# Stepwise substitutions in a minibinder against a Nitrospinota protein

The target was a polymerase nucleotidyl transferase domain-containing protein from unclassified Nitrospinota.

Target sequence: MLGSLNQIEEKALDEFKDNLNNIFKNRIKTMLLYGSKARGDYNRTSDIDVFILIEEGGYEVRDQIADMSYDIFLKYEVLISPRVIDINEYEVLNRWQTAFIKNLQRDGIKI

Starting binder sequence: MEELFEELDEKVKKSKLSPRIKKQLRNLLFMIYVQGENDPELKELYEELSKKVKTDEDLLKFGKLIFRYLMRKYPKEIFLKMYREAIKYFSSR

Computed backbone of the complex, before any changes:
């Protein structure tokens, strides 16, 4: 599926996705791989950048997702770097067509 | 910082946590030991949190809070560099 990820990274990402969906269910609107892994210009030390669009966010949600990333790191020694944005924030960024949003729309791979 | 690192490392080694978790916590402890020389805020956080570590669950909580700090403050490339240095340190022993 994702040629930029080795077998351990794929397993780590799959488990991360499962953990997110178990806790947040339909509140997760979109998950995209982005950054070097999505573009194919990664190196041996690249982390996995994941964009997460969530219905409602906040410090508690961001802390919960950071905790899930830590659990994955402990288990697989794979660093997943989540970027969590709620729908309201996304609408603002998208309306202004920031560089981040343009790159995400160009390179993002739905996962 | 060295005395605190050695104290916490001993607590991890003597814990009933799995060998895999022990290895990873020891790597994390080494990372903050090294980086604390260049990050006074991290050093202060490390010293404050370490005083509260009494149980295996405290060790896990401590690791989680430090992980949050490092991920929030440092570029991921720097985090990975620090982690690789920890692996090298323990591999040579």
């Amino acid at each position: 599926m994702l040629g930029s990820l080795n077998q351990i990274e794929e397993k780590a990402l799959d488990e991360f996705k499962d953990n997110l969906n178990n806790i947040f269910k339909n509140r997760i609107k979109t998950m995209l791989l982005y950054g070097s892994k999505a573009r194919g210009d990664y190196n041996r030390t690249s982390d996995i950048d994941v964009f997460i669009l969530i219905e409602e966010g906040g410090y508690e949600v961001r802390d919960q997702i950071a905790d899930m990333s830590y659990d994955i790191f402990l288990k697989y020694e794979v660093l997943i770097s989540p970027r969590v944005i709620d729908i309201n924030e996304y609408e603002v960024l998208n309306r202004w067509q920031t560089a981040f949003i343009k790159n995400l729309q160009r390179d993002g791979i739905k996962i | 910082m060295e005395e605190l690192f050695e104290e916490l490392d001993e607590k991890v080694k003597k814990s009933k946590l799995s060998p895999r978790i022990k290895k990873q916590l020891r790597n994390l402890l080494f990372m903050i030991y090294v980086q604390g020389e260049n990050d006074p805020e991290l050093k202060e956080l490390y010293e404050e949190l370490s005083k509260k570590v009494k149980t295996d669950e405290d060790l896990l909580k401590f690791g989680k809070l430090i992980f949050r700090y490092l991920m929030r403050k440092y570029p991921k490339e720097i985090f990975l560099k620090m982690y690789r240095e920890a692996i090298k340190y323990f591999s040579s022993r």

All structures here were computed, so every effect on binding is a prediction, not a measurement.

## Step 1: Arg68→Glu

Consider Arg68→Glu, in the binder's helix 4. It was predicted to hurt binding. The substitution reversed a positive charge, but neither version had a reliable placement on the target, so no contact could explain the decline. The starting design remained the baseline.

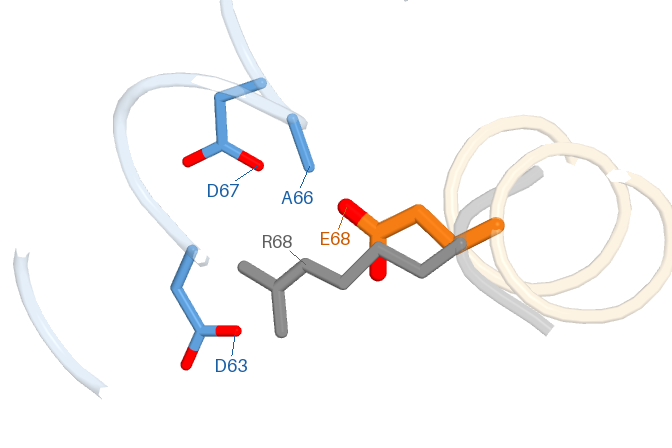
Arg68→Glu with target Asp63, Ala66 and Asp67, showing the old side chain in gray, the new one in orange and target residues in blue. Dashes in these pictures mark polar contacts in a single prediction; the description keeps to bonds found in a majority of the models.

## Step 2: Leu80→Trp

For Leu80→Trp, in binder helix 5, the prediction was essentially unchanged binding. Unlike the baseline, this variant had a defined pose, with the large indole lying against target Phe73 and Leu79 and hydrogen bonding to the backbone of target Thr45. These plausible contacts brought no advantage, and leucine stayed.

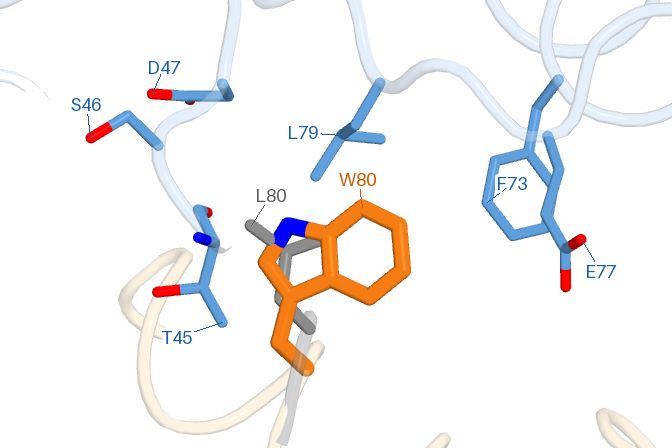
Leu80→Trp with target Thr45, Phe73 and Leu79.

## Step 3: Lys64→Ile

The Lys64→Ile change in binder helix 4 lowered predicted binding. A flexible, charged side chain became a branched, nonpolar one. With both placements uncertain, the cause was unclear, and lysine was retained.

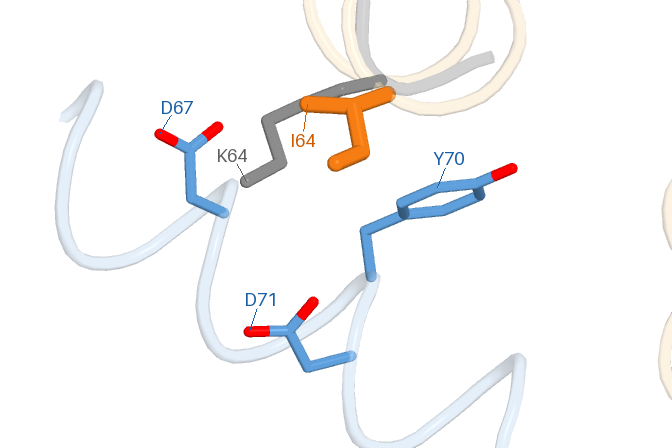
Lys64→Ile with target Asp67, Tyr70 and Asp71.

## Step 4: Phe67→Gly

Against the baseline, the Phe67→Gly variant ranked lower for predicted binding. Neither design docked convincingly. Glycine removed an aromatic ring from binder helix 4 and tends to loosen helices, either of which might have mattered. It was discarded.

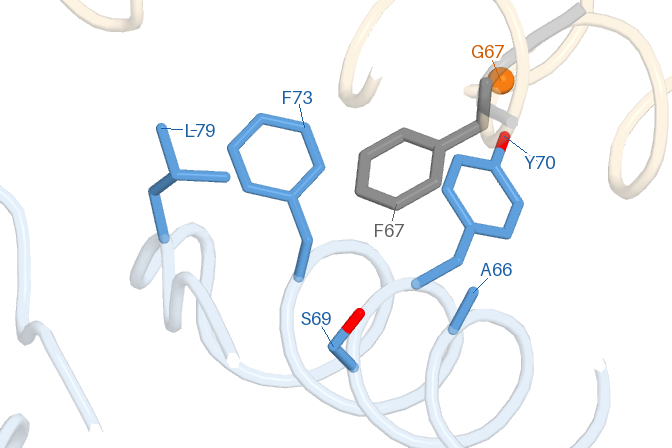
Phe67→Gly with target Ala66, Ser69, Tyr70, Phe73 and Leu79.

## Step 5: Tyr83→Arg

Take Tyr83→Arg, in binder helix 5. It left predicted binding about the same. Trading a ring for a positive charge did not resolve where the binder sat, so there were no contacts to compare. The baseline stood.

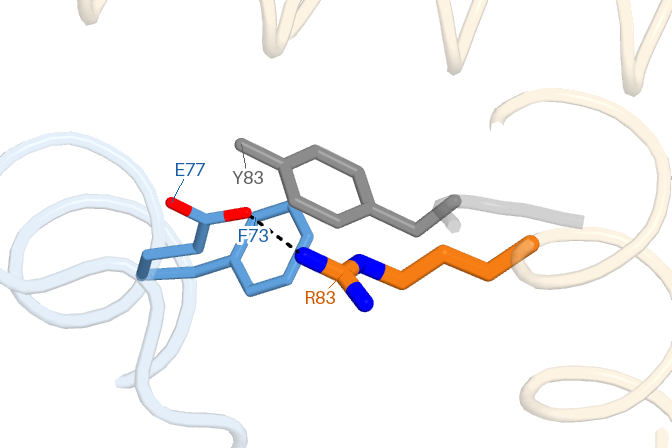
Tyr83→Arg with target Phe73 and Glu77.

## Step 6: Leu65→Tyr

For Leu65→Tyr, in binder helix 4, the prediction was greatly enhanced binding. The binder now had a defined pose, yet the tyrosine itself made no lasting contact with the target. The benefit was presumably indirect, perhaps through the way the binder's helices fitted together. This became the baseline.

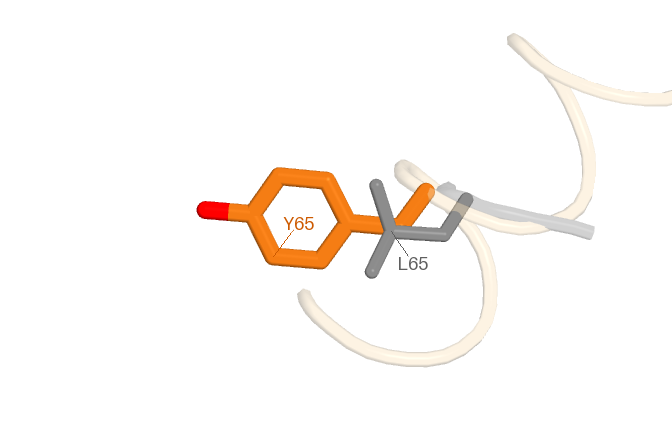
Leu65→Tyr, with no target residue near enough to draw.

## Step 7: Ile21→Val

The Ile21→Val change in binder helix 2 helped predicted binding. Both side chains rested against target Leu74, a suitable nonpolar partner. Elsewhere, binder Arg68 lost its salt bridge to target Asp63, and binder Met71 eased away from target Leu79. The contacts did not explain the gain, but valine was carried forward.

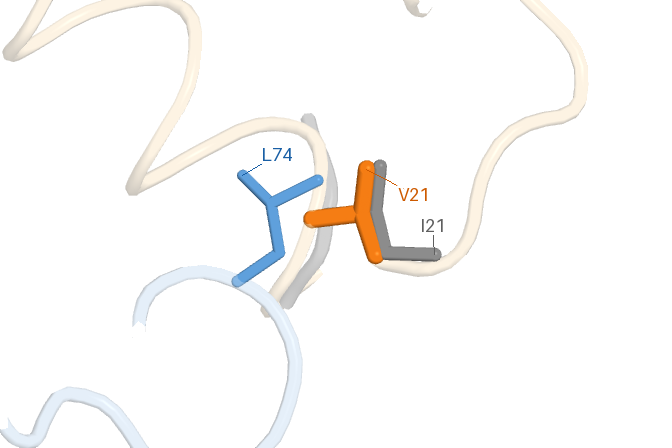
Ile21→Val with target Leu74.

## Step 8: Lys23→Glu/Gly63→Phe/Arg68→Lys/Phe79→Tyr

Against the baseline, Lys23→Glu/Gly63→Phe/Arg68→Lys/Phe79→Tyr ranked far lower for predicted binding. No reliable pose survived.

Binder Lys23, in helix 2, had formed a salt bridge with target Glu77, which a glutamate would be expected to repel. In helix 4, Gly63 had grazed target Tyr70, perhaps leaving little room for a ring, and Arg68 had paired with target Asp67. In helix 5, Phe79 had met target Leu79, where an added hydroxyl offered no obvious benefit. Blame could not be apportioned, and the set was dropped.

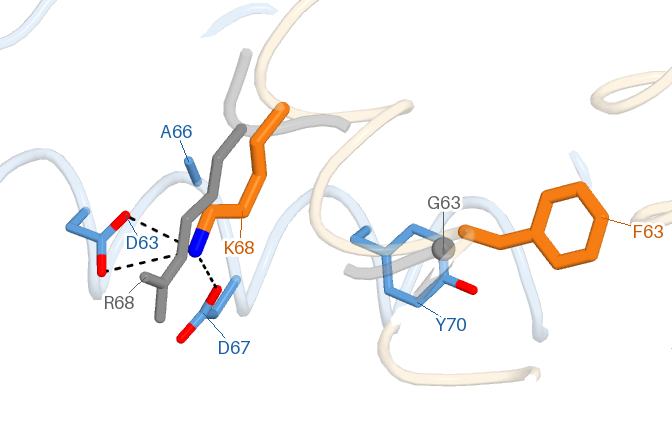
Arg68→Lys and Gly63→Phe with target Asp63, Ala66, Asp67 and Tyr70.

## Step 9: Met71→Arg/Lys76→Pro/Leu80→Lys/Tyr83→Lys

Consider Met71→Arg/Lys76→Pro/Leu80→Lys/Tyr83→Lys. Together they were predicted to hurt binding severely.

In binder helix 4, Arg71 leaned on target Ser81, which methionine had only brushed. In helix 5, proline gave up Lys76's salt bridges to target Asp47 and Asp49. The new Lys80 paired with target Asp49 and Lys83 with target Asp47, but the old contacts of Leu80 with target Leu79 and Tyr83 with target Phe73 vanished. Binder Gln24 also lost its hydrogen bond to target Phe73. Replacement salt bridges apparently could not offset these losses, and the baseline stood.

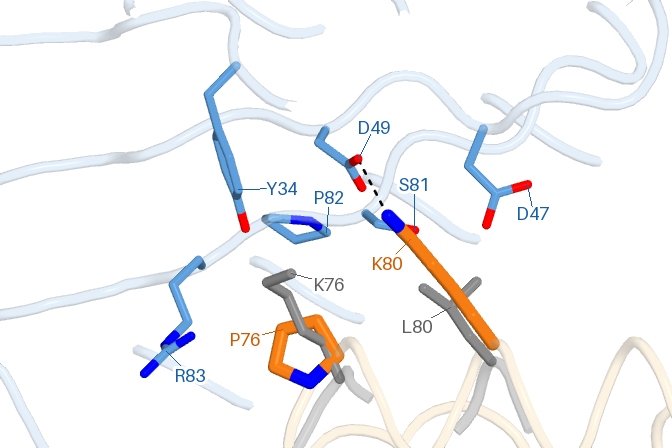
Lys76→Pro and Leu80→Lys with target Asp47, Asp49 and Ser81, the old binder overlaid on the new pose.

## Step 10: Val34→Ile

For Val34→Ile, in binder helix 2, the prediction was little or no effect on binding. Neither residue consistently reached the target, which fitted a neutral result for so conservative a substitution. Valine stayed.

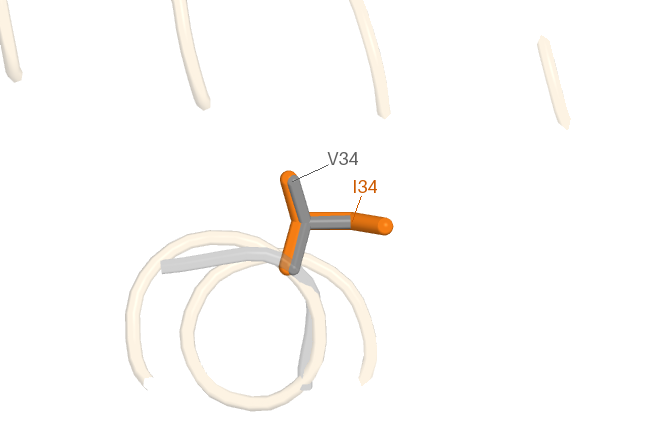
Val34→Ile, with no target residue within drawing range.

## Step 11: Lys23→Arg/Leu28→Ile/Leu59→Met/Phe79→Trp

The Lys23→Arg/Leu28→Ile/Leu59→Met/Phe79→Trp change sharply reduced predicted binding. The binder's placement became uncertain, although each substitution preserved chemical class.

In the baseline, binder Lys23 had paired with target Glu77, and Leu28, also in helix 2, had nestled against target Tyr70 and Phe73. Binder Leu59, in helix 4, had skimmed target Tyr70, while Phe79 lay against target Leu79. Altered branching or a larger ring may have spoiled the fit, though neither was tested alone. Nothing was kept.

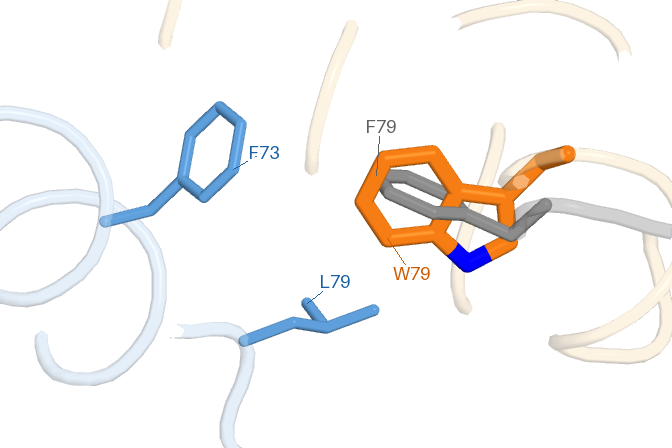
Phe79→Trp with target Phe73 and Leu79.

## Step 12: Lys23→Arg/Leu60→Glu/Phe67→His/Phe79→Trp

Against the baseline, Lys23→Arg/Leu60→Glu/Phe67→His/Phe79→Trp ranked far lower for predicted binding.

Binder Arg23 kept the salt bridge to target Glu77, and Trp79 still met target Leu79, so these substitutions did not in themselves prevent docking. In helix 4, Glu60 lacked Leu60's backbone hydrogen bond to target Tyr70. Phe67 had spanned target Ser69, Tyr70, Phe73 and Leu79, whereas the smaller, more polar histidine reached only Ala66 and Tyr70. Binder Arg20 also lost its salt bridge to target Glu77.

Poorer coverage of the hydrophobic patch was a plausible cause, despite new contacts from binder Met71 and Tyr83. The set was rejected.

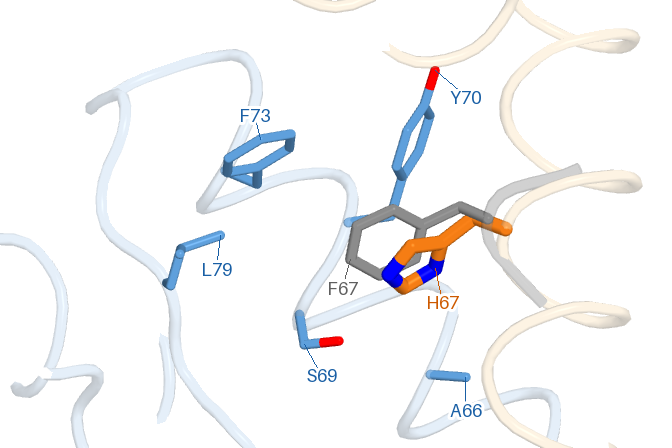
Phe67→His with target Ala66, Ser69, Tyr70, Phe73 and Leu79.

## Step 13: Leu60→Pro/Gly63→Asn/Phe67→Met/Arg68→Ile

Take Leu60→Pro/Gly63→Asn/Phe67→Met/Arg68→Ile, all in binder helix 4. They were predicted to weaken binding greatly, and left no trustworthy pose.

Proline may have distorted the backbone that had hydrogen bonded to target Tyr70, and asparagine added bulk near the same ring. Methionine removed the aromatic partner of target Tyr70 and Phe73, while isoleucine could not form Arg68's salt bridge to target Asp67. Any of these could have contributed, and none was retained.

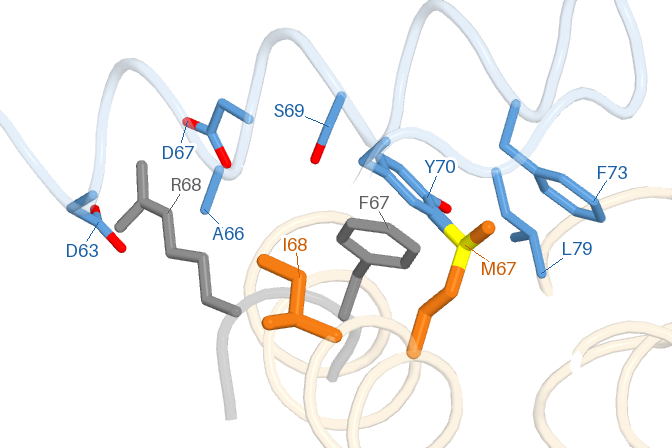
Phe67→Met and Arg68→Ile with target Asp63, Asp67, Tyr70, Phe73 and Leu79.

## Step 14: Ile32→Gly/Glu47→Lys/Met71→Leu/Ile78→Val

For Ile32→Gly/Glu47→Lys/Met71→Leu/Ile78→Val, the prediction was enhanced binding.

Binder positions 32, 47 and 78, in helices 2, 3 and 5, made no persistent target contact before or after. Leu71 still lightly touched target Leu79 and Pro82, but now brushed Ala66 and Ser69 instead of Ile80 and Ser81. Binder Arg68 regained its salt bridge to target Asp63, and Phe79 reached target Phe73. Meanwhile, binder Arg72 lost its pairing with target Asp63, and Arg84 left target Thr45.

A small reseating may have helped, but no single substitution could take the credit. The whole set entered the baseline.

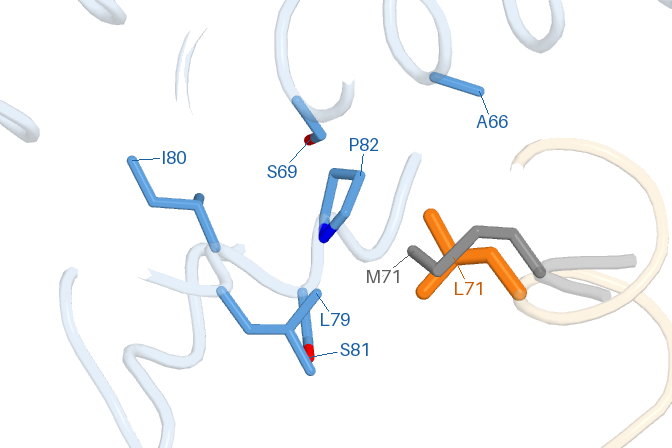
Met71→Leu with target Ala66, Ser69, Leu79, Ile80, Ser81 and Pro82.

## Step 15: Arg20→Leu

The Arg20→Leu change in binder helix 2 was roughly neutral for predicted binding. Leucine still touched target Glu77 but gave up arginine's salt bridge to it and hydrogen bond to the backbone of target Lys75. Binder Lys23 also fitted less closely against target Glu77. Exposed polar bonds compete with water, which may explain why their loss cost so little. Arginine stayed.

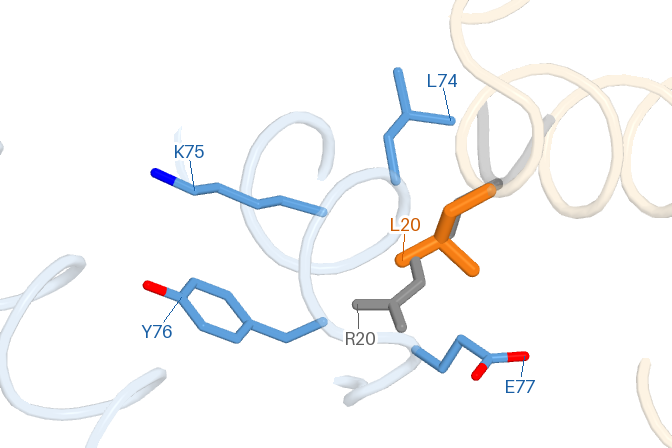
Arg20→Leu with target Leu74, Lys75, Tyr76 and Glu77.

## Step 16: Arg20→Pro/Val21→Ile/Gly63→Glu/Lys76→Arg

Against the baseline, Arg20→Pro/Val21→Ile/Gly63→Glu/Lys76→Arg ranked far lower for predicted binding. The pose was no longer dependable.

Since leucine had been tolerated at binder position 20, any harm from proline probably came through the backbone. Ile21, at the position facing target Leu74, reversed the substitution from step 7. Binder Glu63 put bulk and negative charge near target Tyr70, on an already acidic helix. Binder Arg76 kept the charge that had paired with target Asp47 and Asp49, but changed its shape. The effects could not be separated, and the baseline stood.

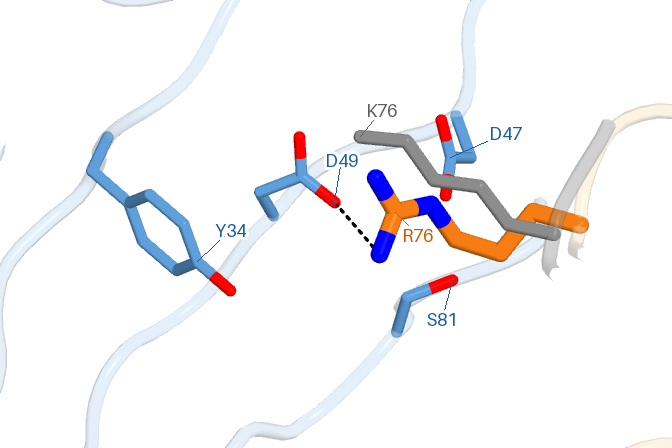
Lys76→Arg with target Tyr34, Asp47, Asp49 and Ser81.

## The final design and what the target wants

The best design came from step 14 and carried Ile21→Val/Ile32→Gly/Glu47→Lys/Leu65→Tyr/Met71→Leu/Ile78→Val. Its predicted binding far exceeded that of the start, and its interface was modelled with confidence.

Final binder sequence: MEELFEELDEKVKKSKLSPRVKKQLRNLLFMGYVQGENDPELKELYKELSKKVKTDEDLLKFGKYIFRYLLRKYPKEVFLKMYREAIKYFSSR

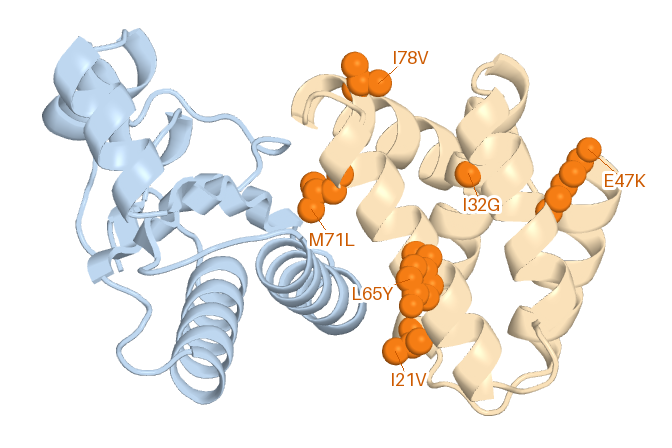
The final complex, with the target in pale blue, the binder in pale orange and side chains that differ from the start as orange spheres.

The predictions favored a hydrophobic center covering target Tyr70, Phe73 and Leu79. The binder supplied it with aromatic rings at Phe67, Phe79 and Tyr83 and aliphatic side chains at Leu28 and Leu80. Hydrogen bonds ran from the backbone of binder Leu60 and Lys64 to target Tyr70, and from binder Gln24 to the backbone of target Phe73.

Around that center, the models favored positive charges facing the target's acids. Binder Arg68 met target Asp63 and Asp67, binder Lys76 met target Asp47 and Asp49, and binder Lys23 and Arg20 met target Glu77, although Arg20 appeared dispensable. The benefits isolated by single substitutions came from binder Tyr65 and Val21, at positions with little or no direct contact.

The predictions argued against Glu68, Ile64 and Gly67 in the binder, each tested alone in the starting design. More tentatively, since these came only in combinations, they disfavored prolines in the contacting helices, anything larger than glycine at binder position 63, an acid facing target Glu77, and trading hydrophobic contacts for extra charge.